Mutations in a minibinder against a malvid pentatricopeptide repeat protein

The starting design is a 74-residue helical minibinder that lies against a pentatricopeptide repeat-containing protein from malvids, chiefly through its own second and third helices.

Target sequence (possibly one domain of the protein): MILDIFGRVGRVTEMLHEFAAMKEVGVVPDFISYNTLLNNLRKVGRLDLCLLYFNEMLKSGIKPDLLTYTALIESFGRLGNIEEALRLFNDMKLRQIRPSIYVYRSLINNSKKMGKLDLAMNLSEELNSSSLSELAGPKDFKRKYR

Starting binder sequence: MSRREELRALKREFRRLLRRARRKARREGDRSAASQIRILASIYSRFVRGDDDPSLRAKIHILRQAIDNLRDLL

Here is the predicted structure of the unmutated complex.
């Protein structure tokens, strides 16, 4: 909760300090804590720190979900870092989290904007050859907190 | 060990690993690793060496995670 307050008012330094203090005293961050941190960092444009804390989330054994991947892929792609967007896209597939048609369209569009037309074409072919069972649907965007 | 001594040691380790990771990514032509390395170097420059985030606790945490990320690329 306090992480979300600092993020909403644009106080990135306080948010990072509180996260570090939490871990130092042995409080284990959970799914909500990591996603709140990532969302706030994404909204203030600190995608570099998103990479760092996303990797920490994975190593802590906390599994990102479709919403986590979708938001980061869209943000990295929109801001021109197609390499990271593609890396995250491949990572979500390796972890058996099905991409949505939205993620494909986001990657294709942003690849075109960056002049990576071969990549955009390859992603289009992948989408066209995908069955409905290989794609996430609207229900898959709903979080279940356990 | 004081937090400042710990930070100095971590900075040395980060720089050593950064050089190794850059050489490996360049040798192998690994564009994904090169992208991640550029991001990690930027984090080091902006948050660890600079004054953008003066909290010593946060700097140590961020640097430890950046080191861990470099190790994954080696």
């Amino acid at each position: 909760m306090i992480l979300d307050i600092f993020g909403r008012v644009g106080r990135v330094t306080e948010m990072l300090h509180e996260f570090a203090a939490m871990k130092e005293v042995g409080v284990v961050p959970d799914f909500i804590s990591y996603n709140t941190l990532l969302n706030n960092l994404r909204k203030v444009g600190r995608l570099d720190l998103c990479l760092l804390y996303f990797n920490e989330m994975l190593k802590s054994g906390i599994k990102p979900d479709l919403l986590t991947y979708t938001a980061l892929i869209e943000s990295f792609g929109r801001l021109g870092n197609i390499e990271e967007a593609l890396r995250l896209f491949n990572d979500m597939k390796l972890r058996q989290i099905r991409p949505s048609i939205y993620v494909y369209r986001s990657l294709i569009n942003n690849s075109k904007k960056m002049g990576k037309l071969d990549l955009a074409m390859n992603l289009s072919e992948e989408l066209n050859s995908s069955s409905l069972s290989e794609l996430a649907g609207p229900k898959d965007f709903k979080r279940k907190y356990r | 060990m004081s937090r400042r001594e710990e930070l100095r040691a971590l900075k040395r380790e980060f720089r050593r690993l950064l050089r190794r990771a850059r050489r490996k990514a360049r040798r192998e032509g690994d564009r994904s690793a090169a992208s991640q390395i550029r991001i990690l170097a930027s984090i080091y420059s902006r948050f660890v060496r600079g004054d953008d985030d003066p909290s010593l606790r946060a700097k140590i945490h961020i640097l430890r995670q950046a080191i861990d990320n470099l190790r994954d690329l080696l």

On the binder's second helix, Ile39 and Ile43 cover a patch formed by target Asp48, Leu49, Leu51 and Leu52. On its third helix, Arg57 and His61 rest along the target helix that bears His17, Ala20 and Glu24, while Asp68 and Asp72 pair with target Lys59. Binder Arg3, on the first helix, forms a salt bridge with target Glu24.

All structures and outcomes here come from computation, and none has been measured experimentally. Each design is made from the running best, initially the starting design, and its mutations are kept only if it becomes the new running best. Mutations always refer to the binder.

Design 1. Asn69Phe replaces a third-helix residue that lies against target Asn55 and hydrogen bonds to it. Once this mutation is made, the binder is predicted to grip the target more tightly than the starting design does. The ring gives up the hydrogen bond but stays against Asn55 and reaches target Leu51, while binder Gln36 gains a hydrogen bond to target Glu84. Covering the leucine with a large nonpolar side chain probably outweighs the lost polar contact. This design becomes the running best.

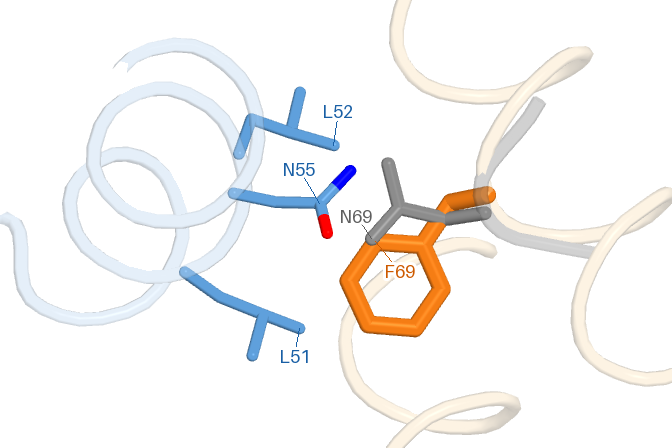
Asn69Phe with target Leu51, Leu52 and Asn55, showing the old side chain in gray, the new one in orange and target residues in blue. These views use one predicted model apiece and draw its polar contacts as dashes; the description keeps to bonds found in a majority of the models.

Design 2. Phe69Ile/Asp72Asn changes the ring resting on target Leu51 and Asn55, along with a third-helix acid that pairs with target Lys59. The predicted effect is to weaken binding greatly. Ile69 still contacts Leu51 and Asn55 and adds target Leu52, but Asn72 has no salt bridge and only grazes Asn55. The missing charge and the exchange of a flat ring for a branched side chain could both contribute.

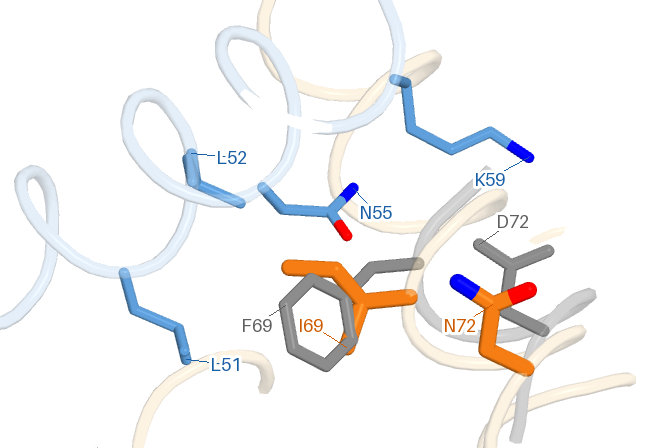
Phe69Ile/Asp72Asn with target Leu51, Leu52, Asn55 and Lys59.

Design 3. Phe69Ser alone substitutes for the ring that covers target Leu51 and Asn55. With it in place, predicted binding is far weaker than for the running best. Ser69 only brushes target Leu52, Asn55 and Lys59, and the hydrogen bond from binder Gln36 to target Glu84 disappears. Serine appears too short either to cover the leucine or to sit firmly against Asn55, as the original asparagine did.

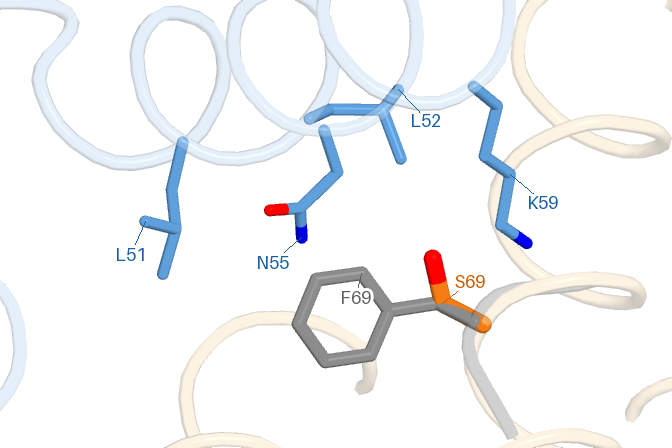
Phe69Ser with target Leu51, Leu52, Asn55 and Lys59.

Design 4. Ala58Gly removes a third-helix methyl group that touches target Leu16. The computed affinity of this variant comes out about even with the running best. Gly58 makes no lasting contact, but binder Asp52 gains a salt bridge with target Arg46, and binder Asp53 a hydrogen bond to target His17. The methyl contact may be minor, or these gains may offset its loss. Ala58 is retained.

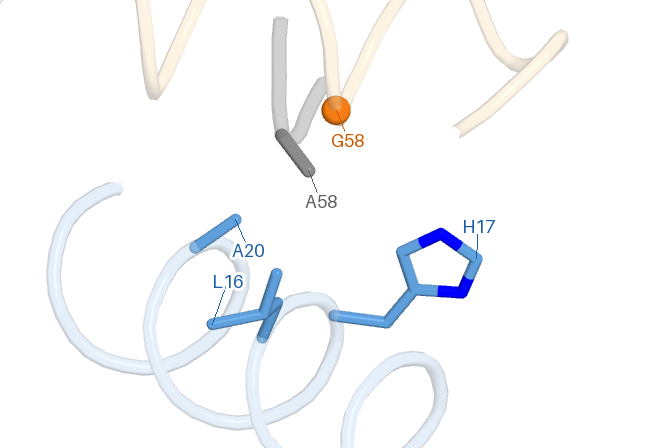
Ala58Gly with target Leu16, His17 and Ala20.

Design 5. Gln36Met/Phe47Tyr alters two second-helix residues. Gln36 lies against target Leu51 and Arg87 and hydrogen bonds to Glu84, while Phe47 rests on target Arg46. Once both mutations are made, the binder is expected to grip much more loosely than the running best does. Tyr47 hydrogen bonds to target Arg46 and contacts Leu49, whereas Met36 keeps only Leu51. Methionine cannot donate a hydrogen bond to Glu84, which is a plausible cost, although this pair does not isolate it.

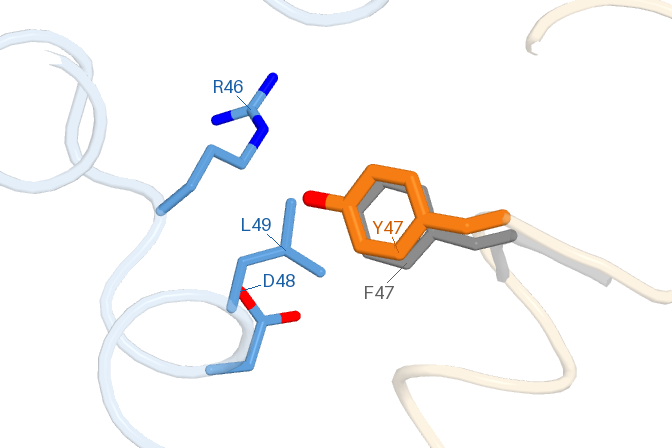
Phe47Tyr with target Arg46, Asp48 and Leu49.

Design 6. Ser35Gln/Arg57Asn changes a second-helix serine that grazes target Asn81 and Glu83, and a third-helix arginine that extends over target His17, Ala20, Ala21 and Glu24, forming a salt bridge with the glutamate. The pair is predicted to weaken binding severely. Gln35 is as marginal as the serine, while Asn57 has no stable contact at all. Uncovering this stretch of target helix is the likelier cause, though the two mutations are not separated.

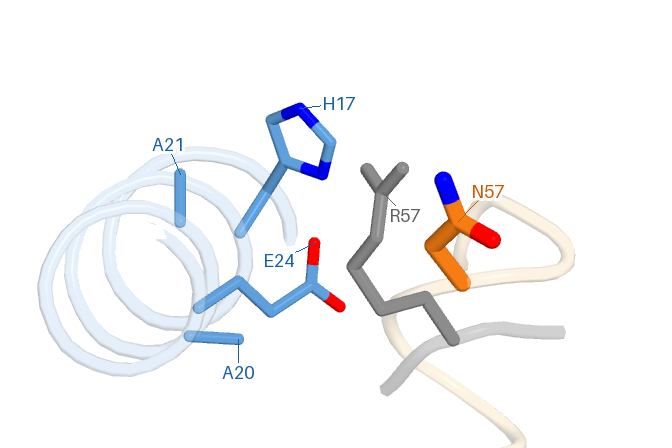
Arg57Asn with target His17, Ala20, Ala21 and Glu24.

Design 7. Ile62Asp replaces a third-helix residue in faint contact with target Leu49, Leu52 and Tyr53. With this mutation in place, modelled binding is far weaker than for the running best. The complex cannot be placed reliably, so no new contacts can be assigned. A carboxylate beside these hydrophobic residues would probably shed water without finding a partner, and losing the isoleucine might also disturb the binder's own packing.

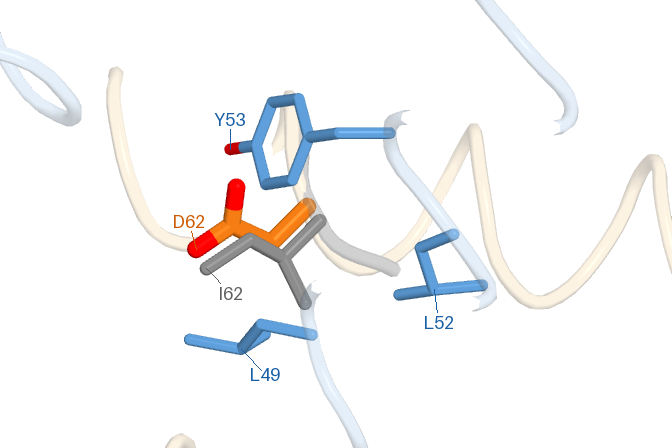
Ile62Asp laid onto the earlier design's pose, with target Leu49, Leu52 and Tyr53.

Design 8. Gln36Arg/Gln65Ser changes two glutamines. Gln36 contacts target Leu51, Glu84 and Arg87, and Gln65, on the third helix, lies against target Leu52, Tyr53 and Glu56. The predicted affinity of this variant comes out ahead of the running best. Arg36 forms a salt bridge with Glu84 and still rests on Leu51 and Arg87, despite the latter's like charge. Ser65 keeps Leu52 and hydrogen bonds to Glu56, and binder Phe69 now reaches Leu52 too. The ion pair and a closer fit around the smaller serine may both help. This design becomes the running best, with Phe69, Arg36 and Ser65 carried forward.

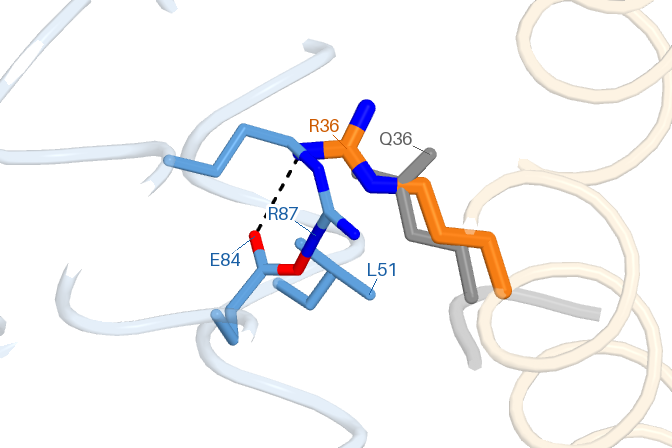
Gln36Arg with target Leu51, Glu84 and Arg87.

Design 9. Asp72Tyr replaces the acid that lies against target Lys59 and forms a salt bridge with it. Once it is made, the binder is predicted to hold the target far more loosely than the running best does. Tyr72 finds no consistent partner, and the other contacts are unchanged. This points to the charge pairing as important at this end of the third helix, with added bulk offering no substitute.

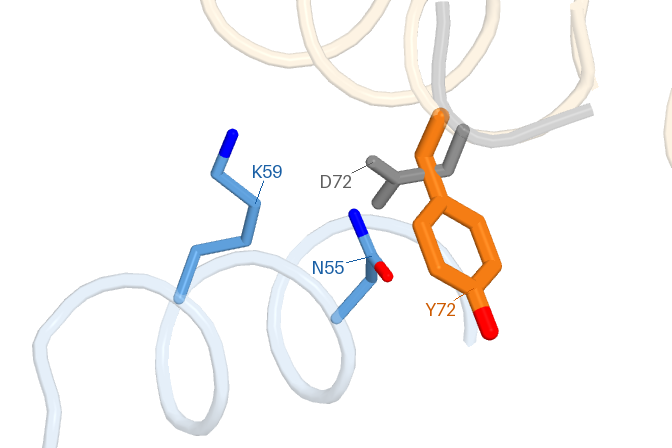
Asp72Tyr with target Asn55 and Lys59.

Design 10. Ile62Tyr/Asp72Ile changes an isoleucine that skims target Leu16, Leu52 and Tyr53, together with the aspartate paired with target Lys59. The computed effect is a large weakening of binding. No dependable arrangement of the complex emerges, so the explanation is tentative. Isoleucine at 72 cannot form the salt bridge, and tyrosine may be too large for the space at 62.

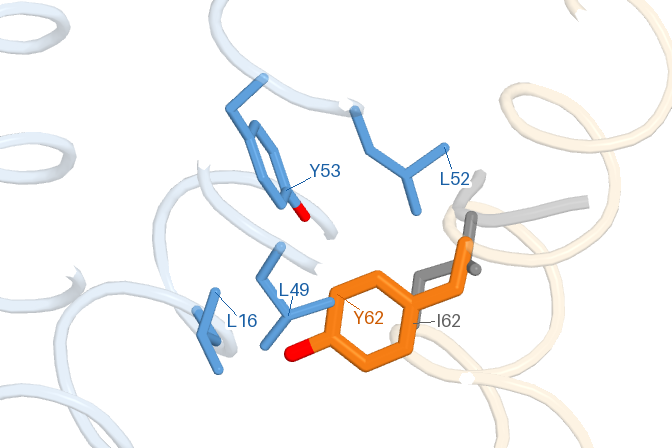
Ile62Tyr with target Leu16, Leu49, Leu52 and Tyr53.

Design 11. Asp72Asn, now alone, turns the partner of target Lys59 into an amide of nearly the same shape. With it in place, predicted binding is weaker than for the running best. Asn72 only grazes the lysine, and binder Arg36 and Phe69 lose their contacts with target Leu51 and Leu52, respectively. Since size hardly changes, the negative charge itself seems to matter. Its loss probably explains part of design 2 as well.

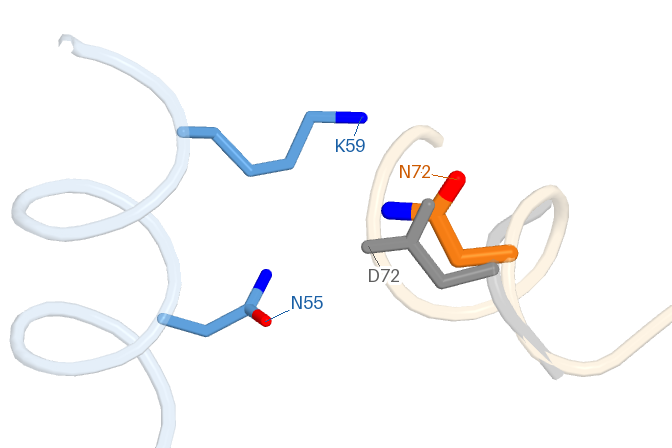
Asp72Asn with target Asn55 and Lys59.

Design 12. Arg36Gln/Ser65Lys restores glutamine where arginine pairs with target Glu84, and replaces the serine that touches target Leu52 and hydrogen bonds to Glu56. The modelled affinity of this variant falls far behind the running best. Gln36 holds Glu84 by a hydrogen bond only and leaves target Arg87. Lys65 gains a salt bridge with Glu56, but leaves Leu52 and approaches the positive charge of target Lys23. The design differs from design 1 only at position 65, and its large deficit suggests that lysine is a poor fit there despite the new ion pair.

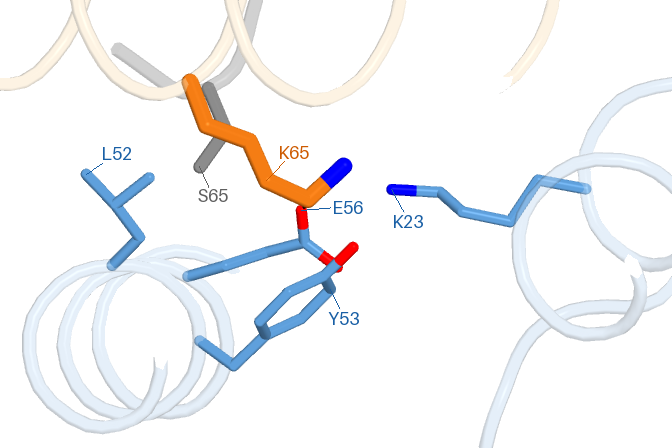
Ser65Lys with target Lys23, Leu52, Tyr53 and Glu56.

Design 13. Phe47Tyr, on its own, adds a hydroxyl to a ring that now rests on target Leu16, Arg46 and Leu49. Once this mutation is made, the binder is expected to grip about as tightly as the running best does. Tyr47 keeps both leucines and trades Arg46 for target Val12, an apparently equal exchange. This tolerance makes Gln36Met the likelier cause of the loss in design 5, although the background there differs. Phe47 is retained.

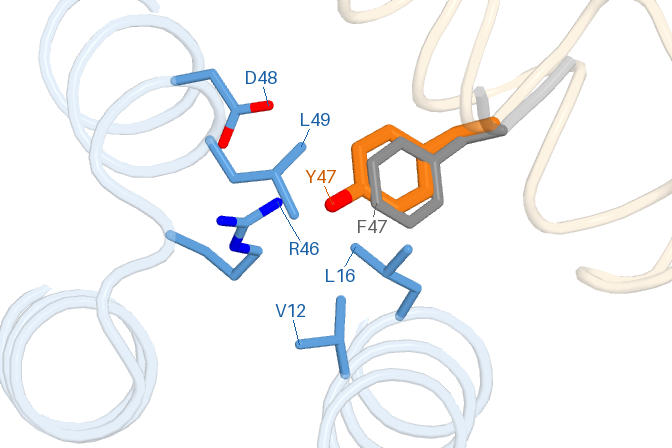
Phe47Tyr with target Val12, Leu16, Arg46, Asp48 and Leu49.

Design 14. Phe47Ile/Asp53Gly replaces the same ring on target Leu16, Arg46 and Leu49, plus a loop aspartate that grazes target Thr13. The pair is predicted to leave binding essentially as it is. Ile47 contacts only Leu49, and Gly53 remains marginal at Thr13. Phenylalanine, tyrosine and isoleucine all reach Leu49 in this background, so modest hydrophobic contact may be enough at position 47. Neither mutation is kept.

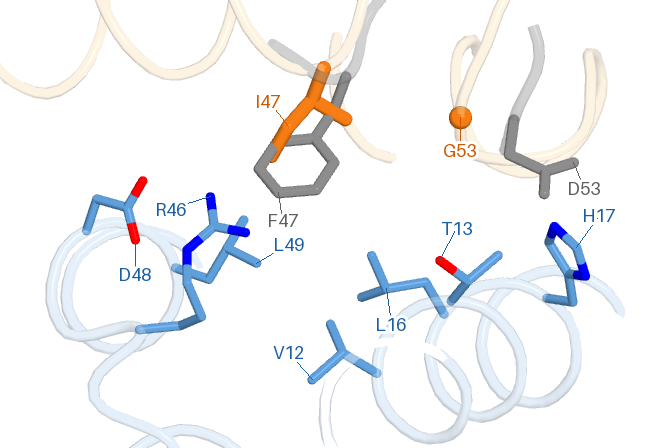
Phe47Ile/Asp53Gly with target Val12, Thr13, Leu16, His17, Arg46, Asp48 and Leu49.

Design 15. Ile43Met/Ser55Gln changes a second-helix residue seated on target Asp48, Leu49 and Leu52, and a loop serine against target His17. With both in place, computed binding is weaker than for the running best. Met43 loses Leu52, and Gln55 leaves His17 and only brushes target Thr13. Binder Ser65 also loses its contacts with target Leu52 and Glu56. Flexible methionine may fill the patch less snugly than branched isoleucine, though the loop mutation could share the cost.

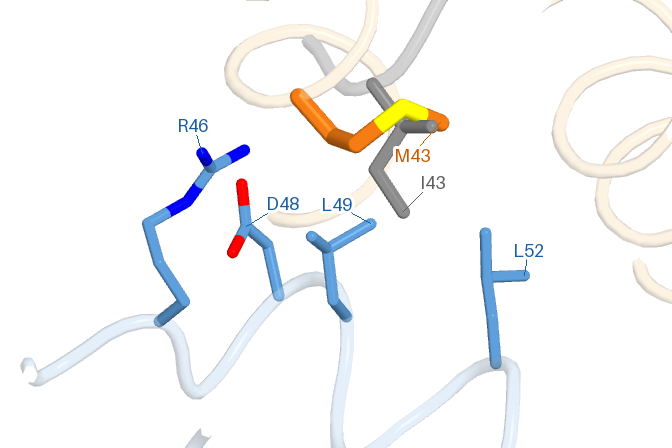
Ile43Met with target Arg46, Asp48, Leu49 and Leu52.

Design 16. Arg36Lys/Arg46Leu changes two arginines on the binder's second helix. Arg36 contacts target Leu51, Glu84 and Arg87, while binder Arg46 sits near the like charge of the target's own Arg46. The predicted affinity of this variant comes out far behind the running best. Lys36 loses both Leu51 and the Glu84 salt bridge, yet stays beside the positive Arg87. Leu46 scarcely touches target Arg46. Positive charge alone may be insufficient at 36, where arginine offers more reach and a broader hydrogen-bonding group, but a cost from Leu46 cannot be excluded.

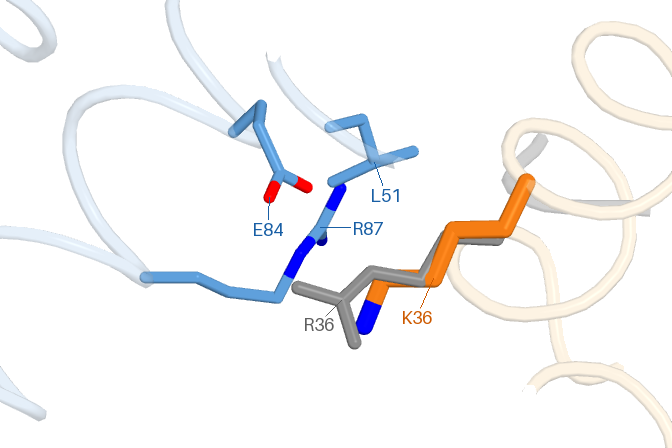
Arg36Lys with target Leu51, Glu84 and Arg87.

Design 17. Ser55Tyr/Ala66Leu enlarges the loop residue against target His17 and a third-helix alanine that just reaches target Leu52. Once the mutations are made, the binder is predicted to hold about as tightly as the running best does. Tyr55 lies on target Thr13 and His17, and Leu66 on Leu52, while binder Ala58 loses target Leu16. Both larger residues are accommodated, but the contacts do not explain why they bring no gain. Neither is carried forward.

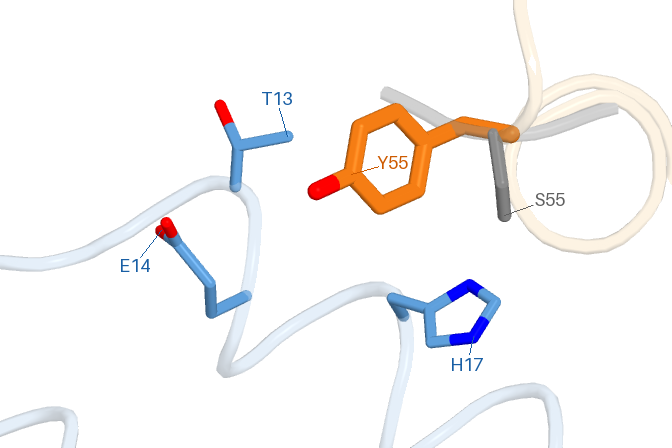
Ser55Tyr with target Thr13, Glu14 and His17.

Design 18. Arg46His/Asp53Gly replaces the binder arginine near target Arg46 and the loop aspartate at the edge of target Thr13. The modelled effect is to leave binding roughly unchanged. His46 has no persistent contact, and Gly53 still only grazes Thr13. The repulsion between the two arginines therefore seems to cost little. Since binder Arg46 can be replaced here, Lys36 becomes the more probable culprit in design 16. The running best stands.

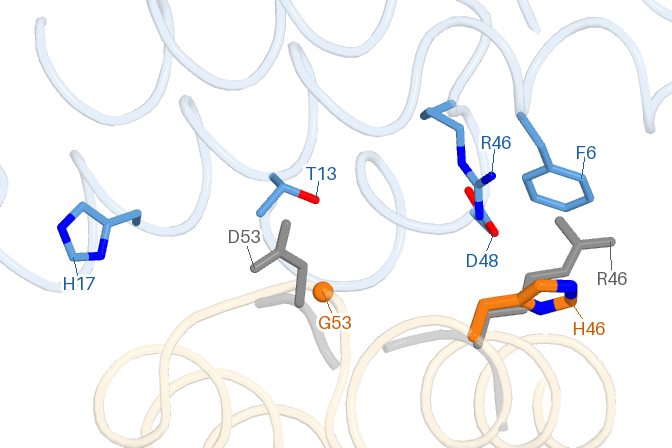
Arg46His/Asp53Gly with target Phe6, Thr13, His17, Arg46 and Asp48.

Design 19. Arg57Glu/Ala58Thr changes third-helix neighbours. Arg57 now lies on target Ala20, Ala21 and Glu24 without a salt bridge, and Ala58 touches target Leu16. With both mutations in place, predicted binding is about the same as for the running best. Glu57 contacts only Glu24, while Thr58 spreads over target Leu16, His17 and Ala20. The threonine may make up for the surface that arginine vacates. Read with design 6, this suggests that covering the target helix matters more than the charge at 57. The mutations are not kept.

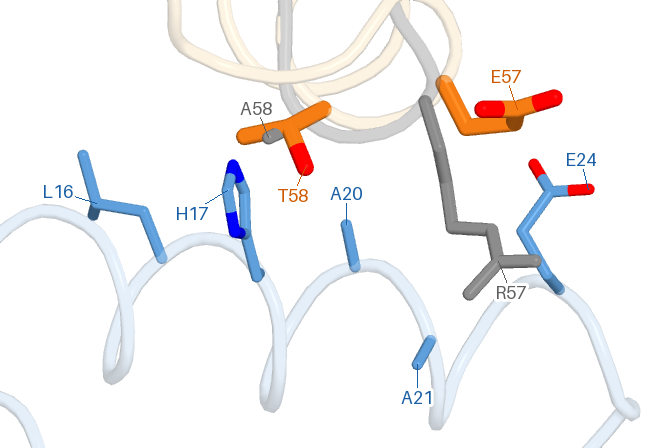
Arg57Glu/Ala58Thr with target Leu16, His17, Ala20, Ala21 and Glu24.

The overall best is design 8, which differs from the start by Gln36Arg/Gln65Ser/Asn69Phe. It is predicted to bind far more strongly than the starting design, and its interface is modelled with confidence.

Final binder sequence: MSRREELRALKREFRRLLRRARRKARREGDRSAASRIRILASIYSRFVRGDDDPSLRAKIHILRSAIDFLRDLL

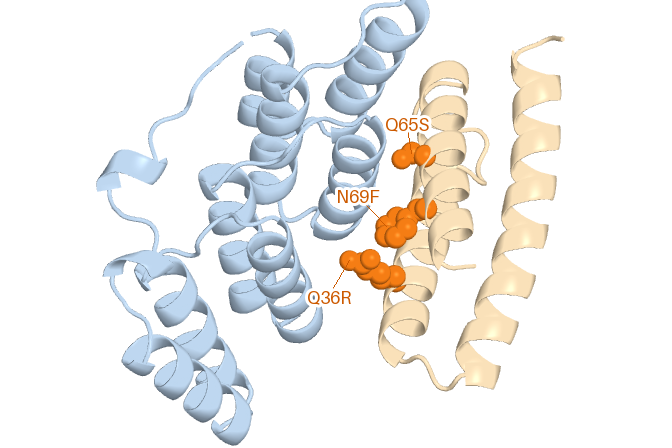
The whole final complex, with the target in pale blue, the binder in pale orange and the side chains that differ from the start as orange spheres.

The predictions favor a binder that covers target Leu49, Leu51 and Leu52 with nonpolar side chains and pairs with the charges around them. Binder Ile39, Ile43 and Phe69 provide that cover, with the clearest evidence for a large ring at 69, while Ile62 suits the hydrophobic space alongside. Aspartate at 72 is favored opposite target Lys59. So is arginine at 36, opposite target Glu84, together with a small hydrogen-bonding residue at 65 facing target Glu56, although these two are supported only as a pair. Positions 57 and 58 appear to need enough side chain between them to cover the target helix around Ala20.

The predictions argue against removing the negative charge at 72, shrinking 69 to serine or placing an acid at 62. Less certainly, because they appear only in double mutations, they disfavor methionine or lysine at 36, methionine at 43, asparagine at 57, tyrosine at 62 and lysine at 65. Binder positions 46, 47, 53, 55, 58 and 66 each accept at least one substitution, but none of these brings a predicted gain.